User: The target is a BON domain-containing protein from Blastopirellula: MNAISTELEIMAGEDRRASSDAILTTAARQLLDASGRAELSRLYCAACDGEVVLCGTVPTDTLKLSAVRLVSRLTSVRRVSDFIEVAH

The starting nanobody is: EVQLLESGGGEVQPGGSLRLSCAASGFTFSSSSMSWYRQAPGKQREWVSEIDPDGSTEYAESVKGRFTISRDNAKNTLYLQMSSLRAEDTAVYYCAKFTKPGPNTYEKHWGQGTLVTVKP

Computed backbone of the complex, before any changes:
């Protein structure tokens, strides 16, 4: 049992933030899909409190950086967590 | 310790031109994507343009054909050349950069902004 994780879940549970998170997640998803790159469309993205988490696999470092760059355009993005793997 | 300092704002007539600069320090400028945003009075800040390390550029539709983003990696400086200015371009202009405080984490940093006023 993780008391710190439980406390963070309580603080993160506000309805107002859940709505903002959904809006930001949708916007990030739309940017990745609109890139014209299938590799970016296959990435997972989710937002929480101005942070976008990116996961998945791309063939190059250039595509990995492009994903971060695209989602960073959104004014409400404060932070990007980049867990994208590069696989040849 | 990322520092971004915009300059070059001022008053200009409609149809006029202005060049904004952003002096950057505290990171490897030449390997970073750099962006311009703007915030008009009473409005949300919006993305304007971006330039990546290889020189590739992108623009918001509202400024395409009128604004040109560029960079000088030797001077660690980002530029925005604005032409055919309109009243609706009146805004505080900000440069922005993501820093990397951890191995998988990027954080956005903003400059202080420079005001552009297109007078009637």
């Amino acid at each position: 049992m993780n008391a710190i994780s439980t406390e963070l879940e309580i603080m993160a549970g506000e309805d107002r933030r859940a709505s903002s998170d959904a809006i930001l997640t949708t916007a990030a998803r739309q940017l990745l899909d609109a890139s014209g790159r299938a590799e970016l469309s296959r990435l997972y993205c989710a937002a929480c409190d101005g942070e976008v988490v990116l996961c998945g696999t791309v063939p190059t470092d250039t595509l990995k950086l492009s994903a971060v760059r695209l989602v960073s355009r959104l004014t409400s993005v404060r932070r990007v967590s980049d867990f994208i793997e590069v696989a040849h | 310790e990322v520092q971004l300092l915009e300059s070059g704002g001022g008053e200009v007539q409609p149809g006029g031109s202005l060049r904004l600069s952003c002096a950057a320090s505290g990171f490897t400028f030449s390997s970073s994507s750099m962006s311009w945003y703007r915030q008009a009075p009473g409005k949300q800040r919006e993305w304007v343009s971006e330039i990546d390390p290889d020189g590739s550029t992108e623009y918001a539709e509202s400024v395409k054909g009128r604004f040109t983003i560029s960079r000088d990696n030797a001077k660690n400086t980002l530029y925005l050349q604005m032409s055919s200015l309109r009243a609706e371009d009146t805004a505080v202009y900000y440069c922005a950069k993501f820093t990397k405080p951890g191995p998988n984490t990027y954080e956005k940093h903003w400059g202080q902004g420079t005001l552009v006023t297109v007078k009637p």

Where do they meet?

Reply: With each chain numbered sequentially, the site spans a target helix (L65, V68, R69, S72, R73), the following loop (L74, T75, V77, R78), and a strand from R79 to D82, with F83 just beyond. The binder's CDR2 and framework face the helix and loop, while CDR3 runs along the strand. All structures and outcomes here are computed, and none has been checked by experiment.

User: What happens with Y106Q and E107N together in CDR3?

Reply: This variant scores far below the start. Binder Y106 originally rests against target V68 and D82 and pairs its backbone with V80, while binder E107 forms a salt bridge with target R79. After the swaps, the binder cannot be placed reliably, so there are no new contacts to interpret. The start remains the running best.

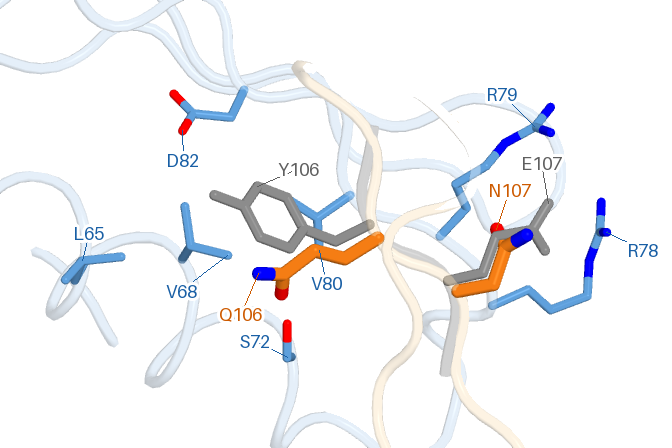
Y106Q and E107N near target V68, R79, V80 and D82, with old side chains in gray, new ones in orange and target residues in blue. Throughout, dashed lines are the polar contacts of just the one model drawn; the text goes by what most predictions agree on, which may be fewer bonds.

User: What about S33Y in CDR1?

Reply: It is predicted to improve binding. Serine makes no consistent contact, whereas tyrosine reaches L65 and R69 on the target helix, and binder F98 also gains contact with target V68. The ring probably covers surface that serine is too short to reach. Y33 is carried forward.

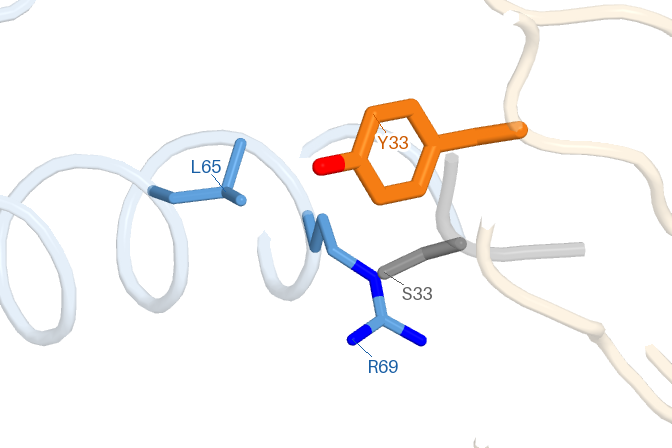
S33Y beside target L65 and R69.

User: And reversing a CDR3 charge with K108D?

Reply: That brings a predicted gain and becomes the running best. Lysine's hydrogen bonds to the target backbone at S72, L74, V77 and R78 give way to a salt bridge from aspartate to target R69. Binder S35 also gains a hydrogen bond to that arginine, and framework contacts shift from target R73 toward the loop. An acid plausibly suits this arginine-rich surface, though the rearrangement may contribute.

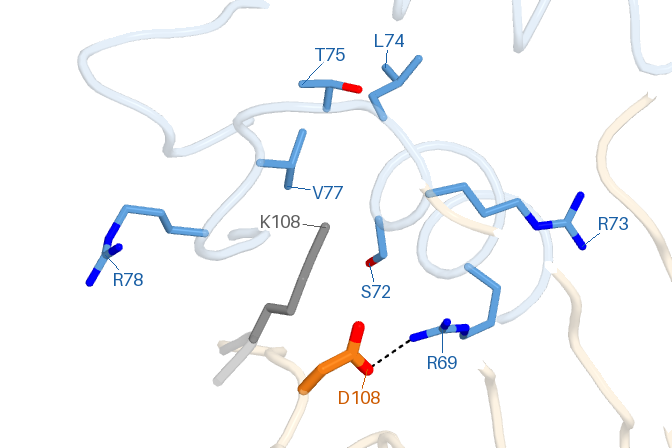
K108D with target R69, S72, L74, V77 and R78.

User: Suppose F98L in CDR3 comes with D108K, restoring the lysine?

Reply: The pair scores above the running best, and both swaps are kept. Phenylalanine lies against target L65, V68 and R69, while leucine only grazes R69 and S72. Binder position 108 trades its salt bridge for hydrogen bonds to the target backbone at S72, L74 and V77. Only F98L separates this design from the lower-ranked S33Y variant, so leucine is favored when lysine is present, although its sparse contacts do not explain why.

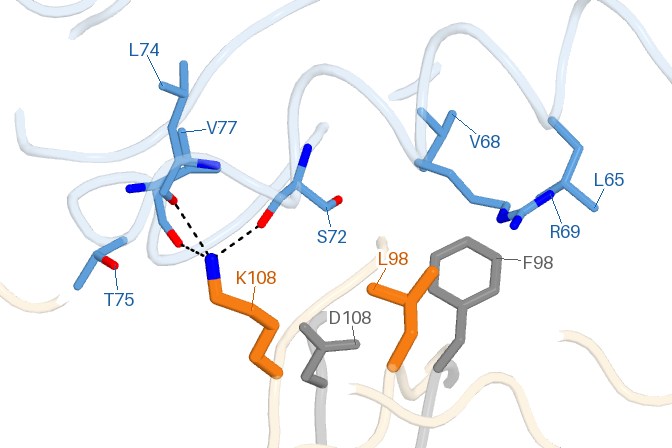
F98L and D108K near target L65, V68, R69, S72, L74 and V77.

User: How does Y33K fare?

Reply: The modelled interaction gets much weaker. Lysine still touches target R69 but loses L65. Binder E50 also loses its salt bridge to R69, although binder E58 gains one to target R73. A positive charge beside an arginine is probably unfavorable, so Y33 stays.

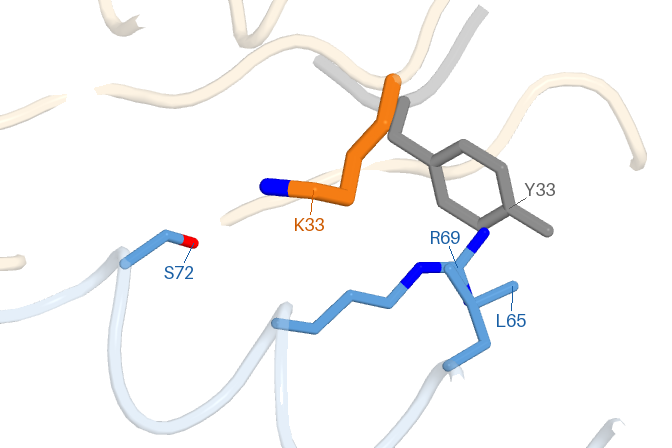
Y33K beside target L65, R69 and S72.

User: What does L98T do?

Reply: It causes a large predicted loss. Leucine's light touch on target R69 and S72 disappears, and threonine finds no lasting partner. The shorter, more polar side chain may fill this space poorly, though so small a contact change hardly accounts for the size of the drop.

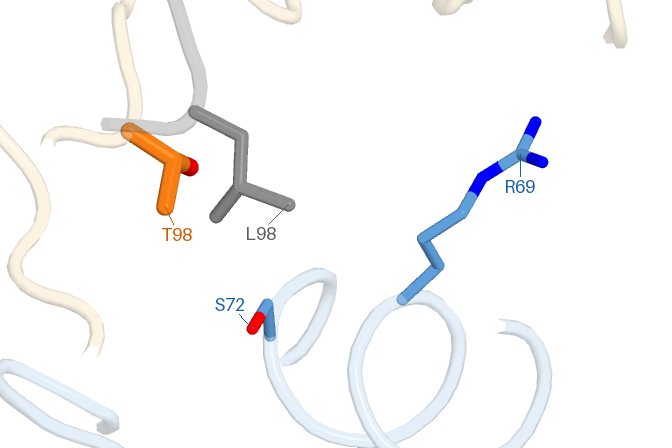
L98T with target R69 and S72.

User: Does K108N make a difference?

Reply: It scores about level with the running best, which keeps K108. Asparagine merely brushes target S72, giving up lysine's hydrogen bonds to the backbone of S72, L74 and V77. Those bonds apparently add little overall, perhaps because pulling a charged group out of water offsets their benefit.

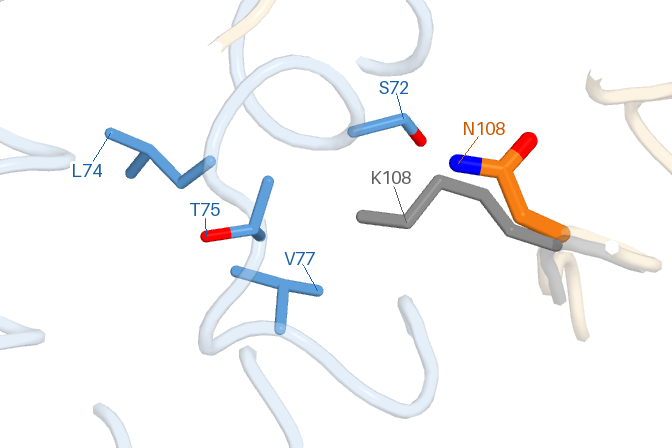
K108N near target S72, L74, T75 and V77.

User: What about E58D in CDR2 combined with L98H?

Reply: Together they are predicted to impair binding. Aspartate turns a marginal contact with target R73 into a salt bridge, and histidine, closer to target R69 than leucine, hydrogen-bonds to it. However, binder D52 loses its salt bridge to R69. That may be a poor exchange, but neither swap can be blamed alone.

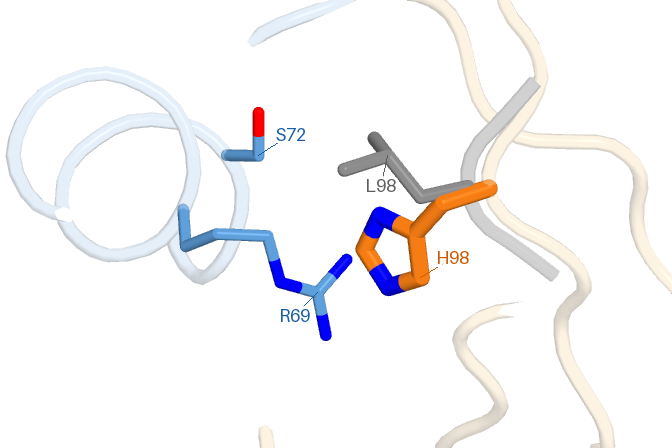
L98H beside target R69 and S72.

User: And an acid at that position, L98D?

Reply: This variant scores below the running best. Aspartate replaces leucine's glancing contacts with a salt bridge to target R69, but binder D52 loses its own bridge, and binder K108 lets go of target L74 and V77. The new acid seems to compete for an arginine that already has partners.

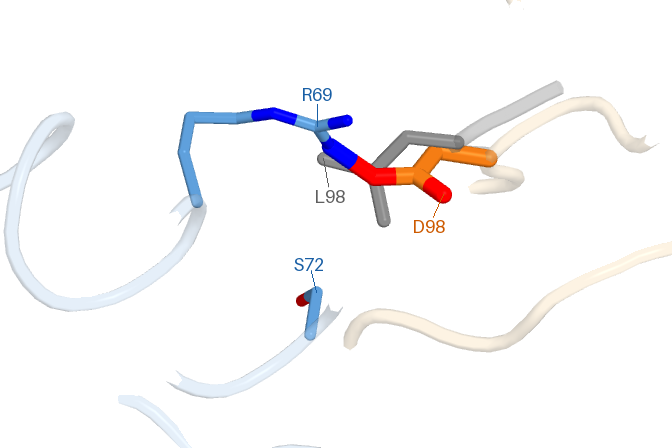
L98D with target R69 and S72.

User: What if the side chain grows, with L98W?

Reply: That is predicted to diminish binding sharply. Tryptophan presses against target S72 and V80, whereas leucine skims R69 and S72. Its bulk may fit awkwardly between helix and strand, though the contacts alone do not show this. L98 stays.

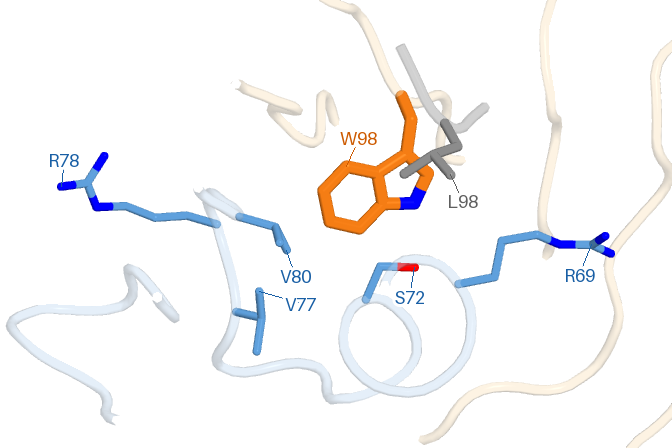
L98W among target R69, S72, V77, R78 and V80.

User: How do Y33L and Y106G fare together?

Reply: They score far below the running best. Binder L33 keeps contact with target R69 but not L65. Glycine loses the tyrosine's contacts with target L65, V68, V80 and D82, and scarcely reaches R79. The binder shifts, and its N104 separates from target D82 and F83. Losing the ring at 106 may unseat CDR3, but the two effects are not separated.

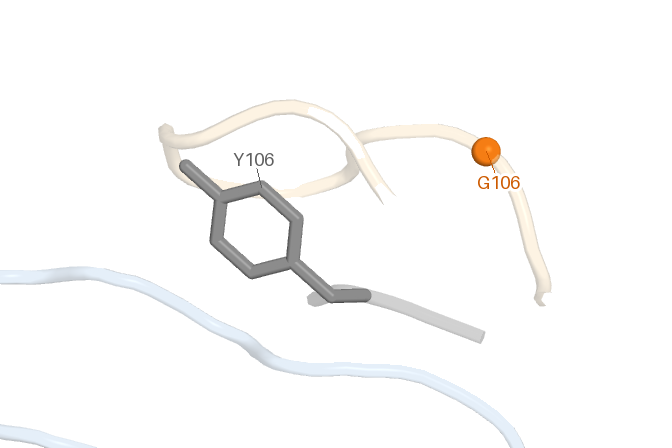
Y106G with the old binder overlaid on the new pose and no target residue near enough to draw.

User: What about E107Y alone?

Reply: Predicted binding is essentially unchanged, and the swap is not kept. Glutamate lies against target R79 and forms a salt bridge with it, while tyrosine only grazes R78 and R79. The bridge appears dispensable, as salt bridges exposed to water often are.

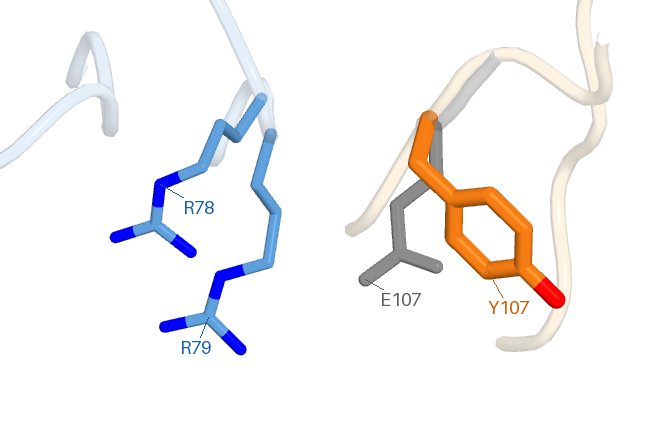
E107Y beside target R78 and R79.

User: And the neighboring CDR3 swaps T105W and Y106N?

Reply: The result is a large predicted loss. The binder moves, taking its residue 105 from target R79 to S72. Asparagine lacks the tyrosine's packing and pairs its backbone with target R78 instead of V80, while binder N104 loses its backbone bond to target D82. CDR3 seems to slip along the strand, and either swap could contribute.

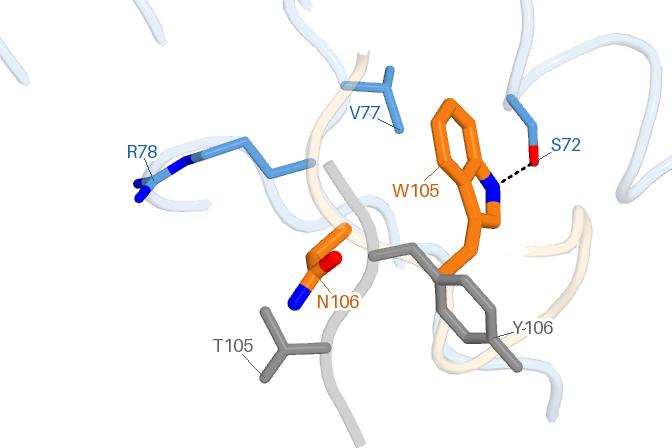
T105W and Y106N near target S72, V77 and R78, with the old binder overlaid on the new pose.

User: What happens with D52Y in CDR2 plus Y106M?

Reply: The modelled interaction becomes far weaker. The swaps remove both an acid that pairs with target R69 and the ring that meets target L65, V68 and D82. No dependable bound arrangement emerges, so the new side chains' contacts are unknown.

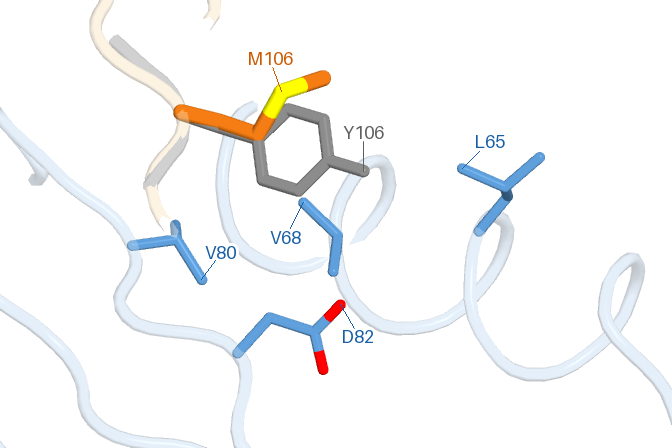
Y106M with target L65, V68, V80 and D82.

User: How does T105L compare?

Reply: It roughly ties with the running best, so T105 stays. Threonine and leucine both rest against target R79, which suggests that this contact does not depend on threonine's hydroxyl group.

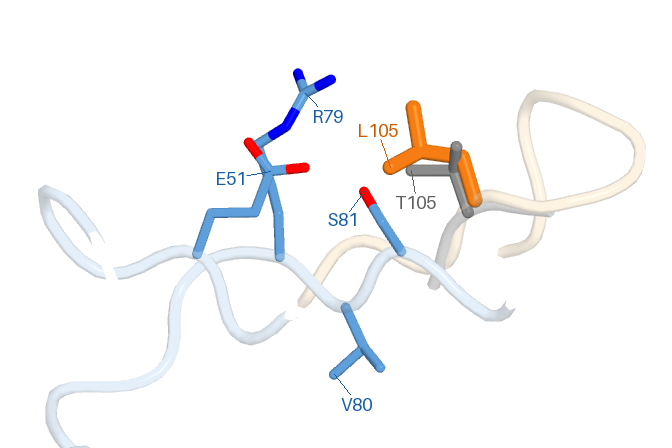
T105L near target E51, R79, V80 and S81.

User: What does E107W do?

Reply: It makes no appreciable difference to predicted binding, and E107 stays. Tryptophan gives up the packing and salt bridge with target R79 and just brushes R78. As with tyrosine, the position seems to tolerate a large ring without profiting from it.

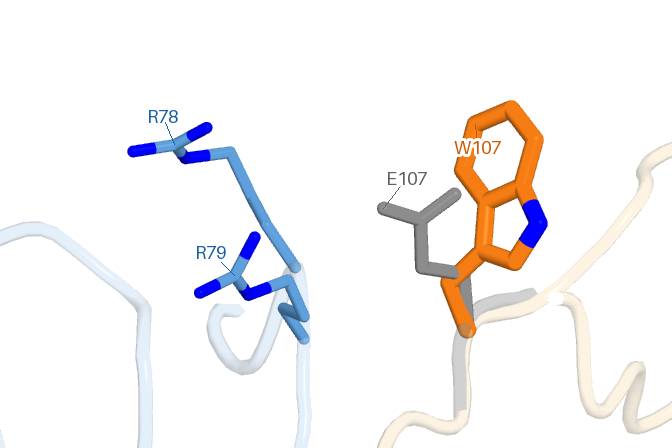
E107W beside target R78 and R79.

User: And Y106I by itself?

Reply: It is predicted to impair binding severely. Isoleucine preserves the contact with target V68 and the backbone bond to V80 but loses L65 and D82. This isolates binder position 106 and suggests that hydrophobicity is not enough: tyrosine's long, flat side chain probably matters because it spans helix and strand.

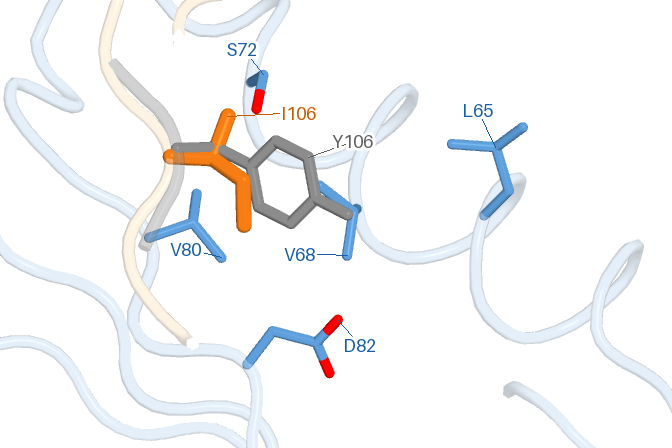
Y106I among target L65, V68, S72, V80 and D82.

User: What about T99G with E107Q, both in CDR3?

Reply: This pair is predicted to boost binding and becomes the running best. Binder residue 99 has no persistent target contact before or after, and glutamine exchanges the salt bridge with target R79 for faint contacts with R78 and R79. The contacts do not explain the gain. Glycine might let the loop settle more comfortably, but neither swap can take the credit alone.

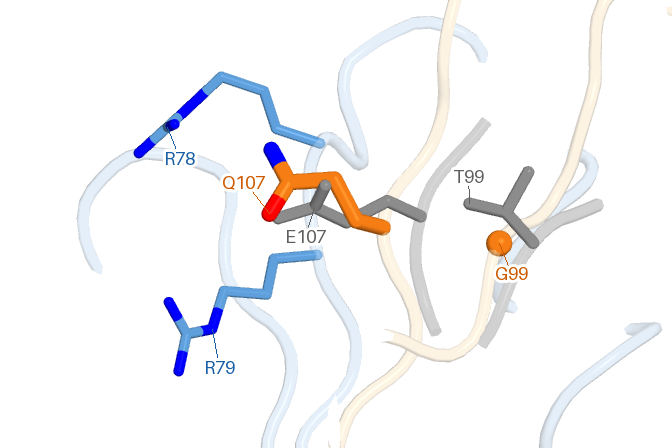
T99G and E107Q with target R78 and R79.

User: How do Y33D and D52N do together?

Reply: They score about the same as the running best and are not carried forward. Binder position 33 trades packing against target L65 and R69 for a salt bridge to R69. Binder position 52 loses its bridge but still touches that arginine, while binder E50 loses contact with it. Relocating the negative charge may roughly compensate for what is lost.

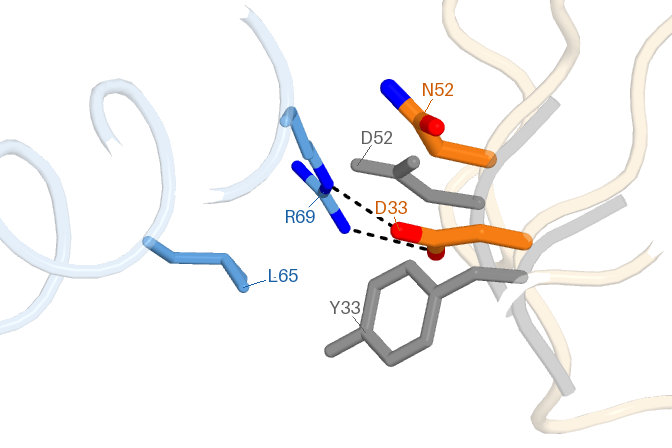
Y33D and D52N beside target L65 and R69.

User: Which design is best overall?

Reply: The variant carrying S33Y, F98L, T99G and E107Q scores far above the start and has a confidently predicted interface. Its sequence is: EVQLLESGGGEVQPGGSLRLSCAASGFTFSSSYMSWYRQAPGKQREWVSEIDPDGSTEYAESVKGRFTISRDNAKNTLYLQMSSLRAEDTAVYYCAKLGKPGPNTYQKHWGQGTLVTVKP

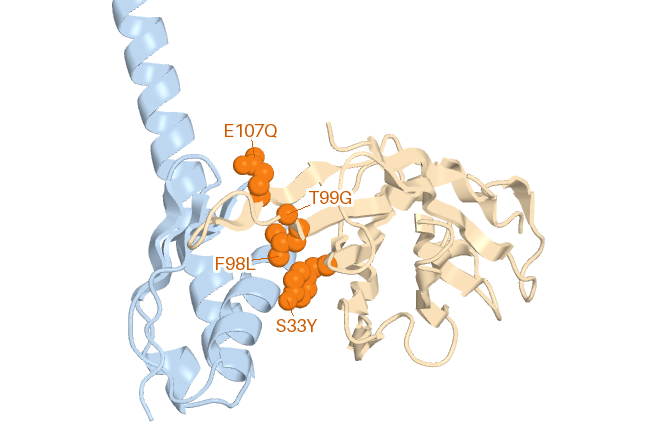
The whole final complex, with the target in pale blue, the binder in pale orange and side chains that differ from the start as orange spheres.

User: What does this target want from a binder?

Reply: The predictions favor a CDR3 that pairs with the target backbone, with binder N104, Y106 and K108 bonding to target D82, V80 and R78, respectively. The clearest side-chain preference is tyrosine at 106, since every variant replacing it scores far lower.

On the helix, they favor surrounding target R69 with the binder acids E50 and D52 and the ring of Y33, which also covers target L65. Binder position 98 does best with leucine, a medium-sized nonpolar residue. The framework completes the modelled interface, with Y37 and W47 against target R73, and R45 and W110 against target T75, although no variant tests those positions.

Binder positions 105, 107 and 108 accept varied side chains, and G99 with Q107 is favored as a pair. The predictions argue against a positive charge at binder position 33, polar or very bulky residues at 98, and losing the ring at 106. An added salt bridge does not guarantee a predicted gain, especially when it displaces an existing one.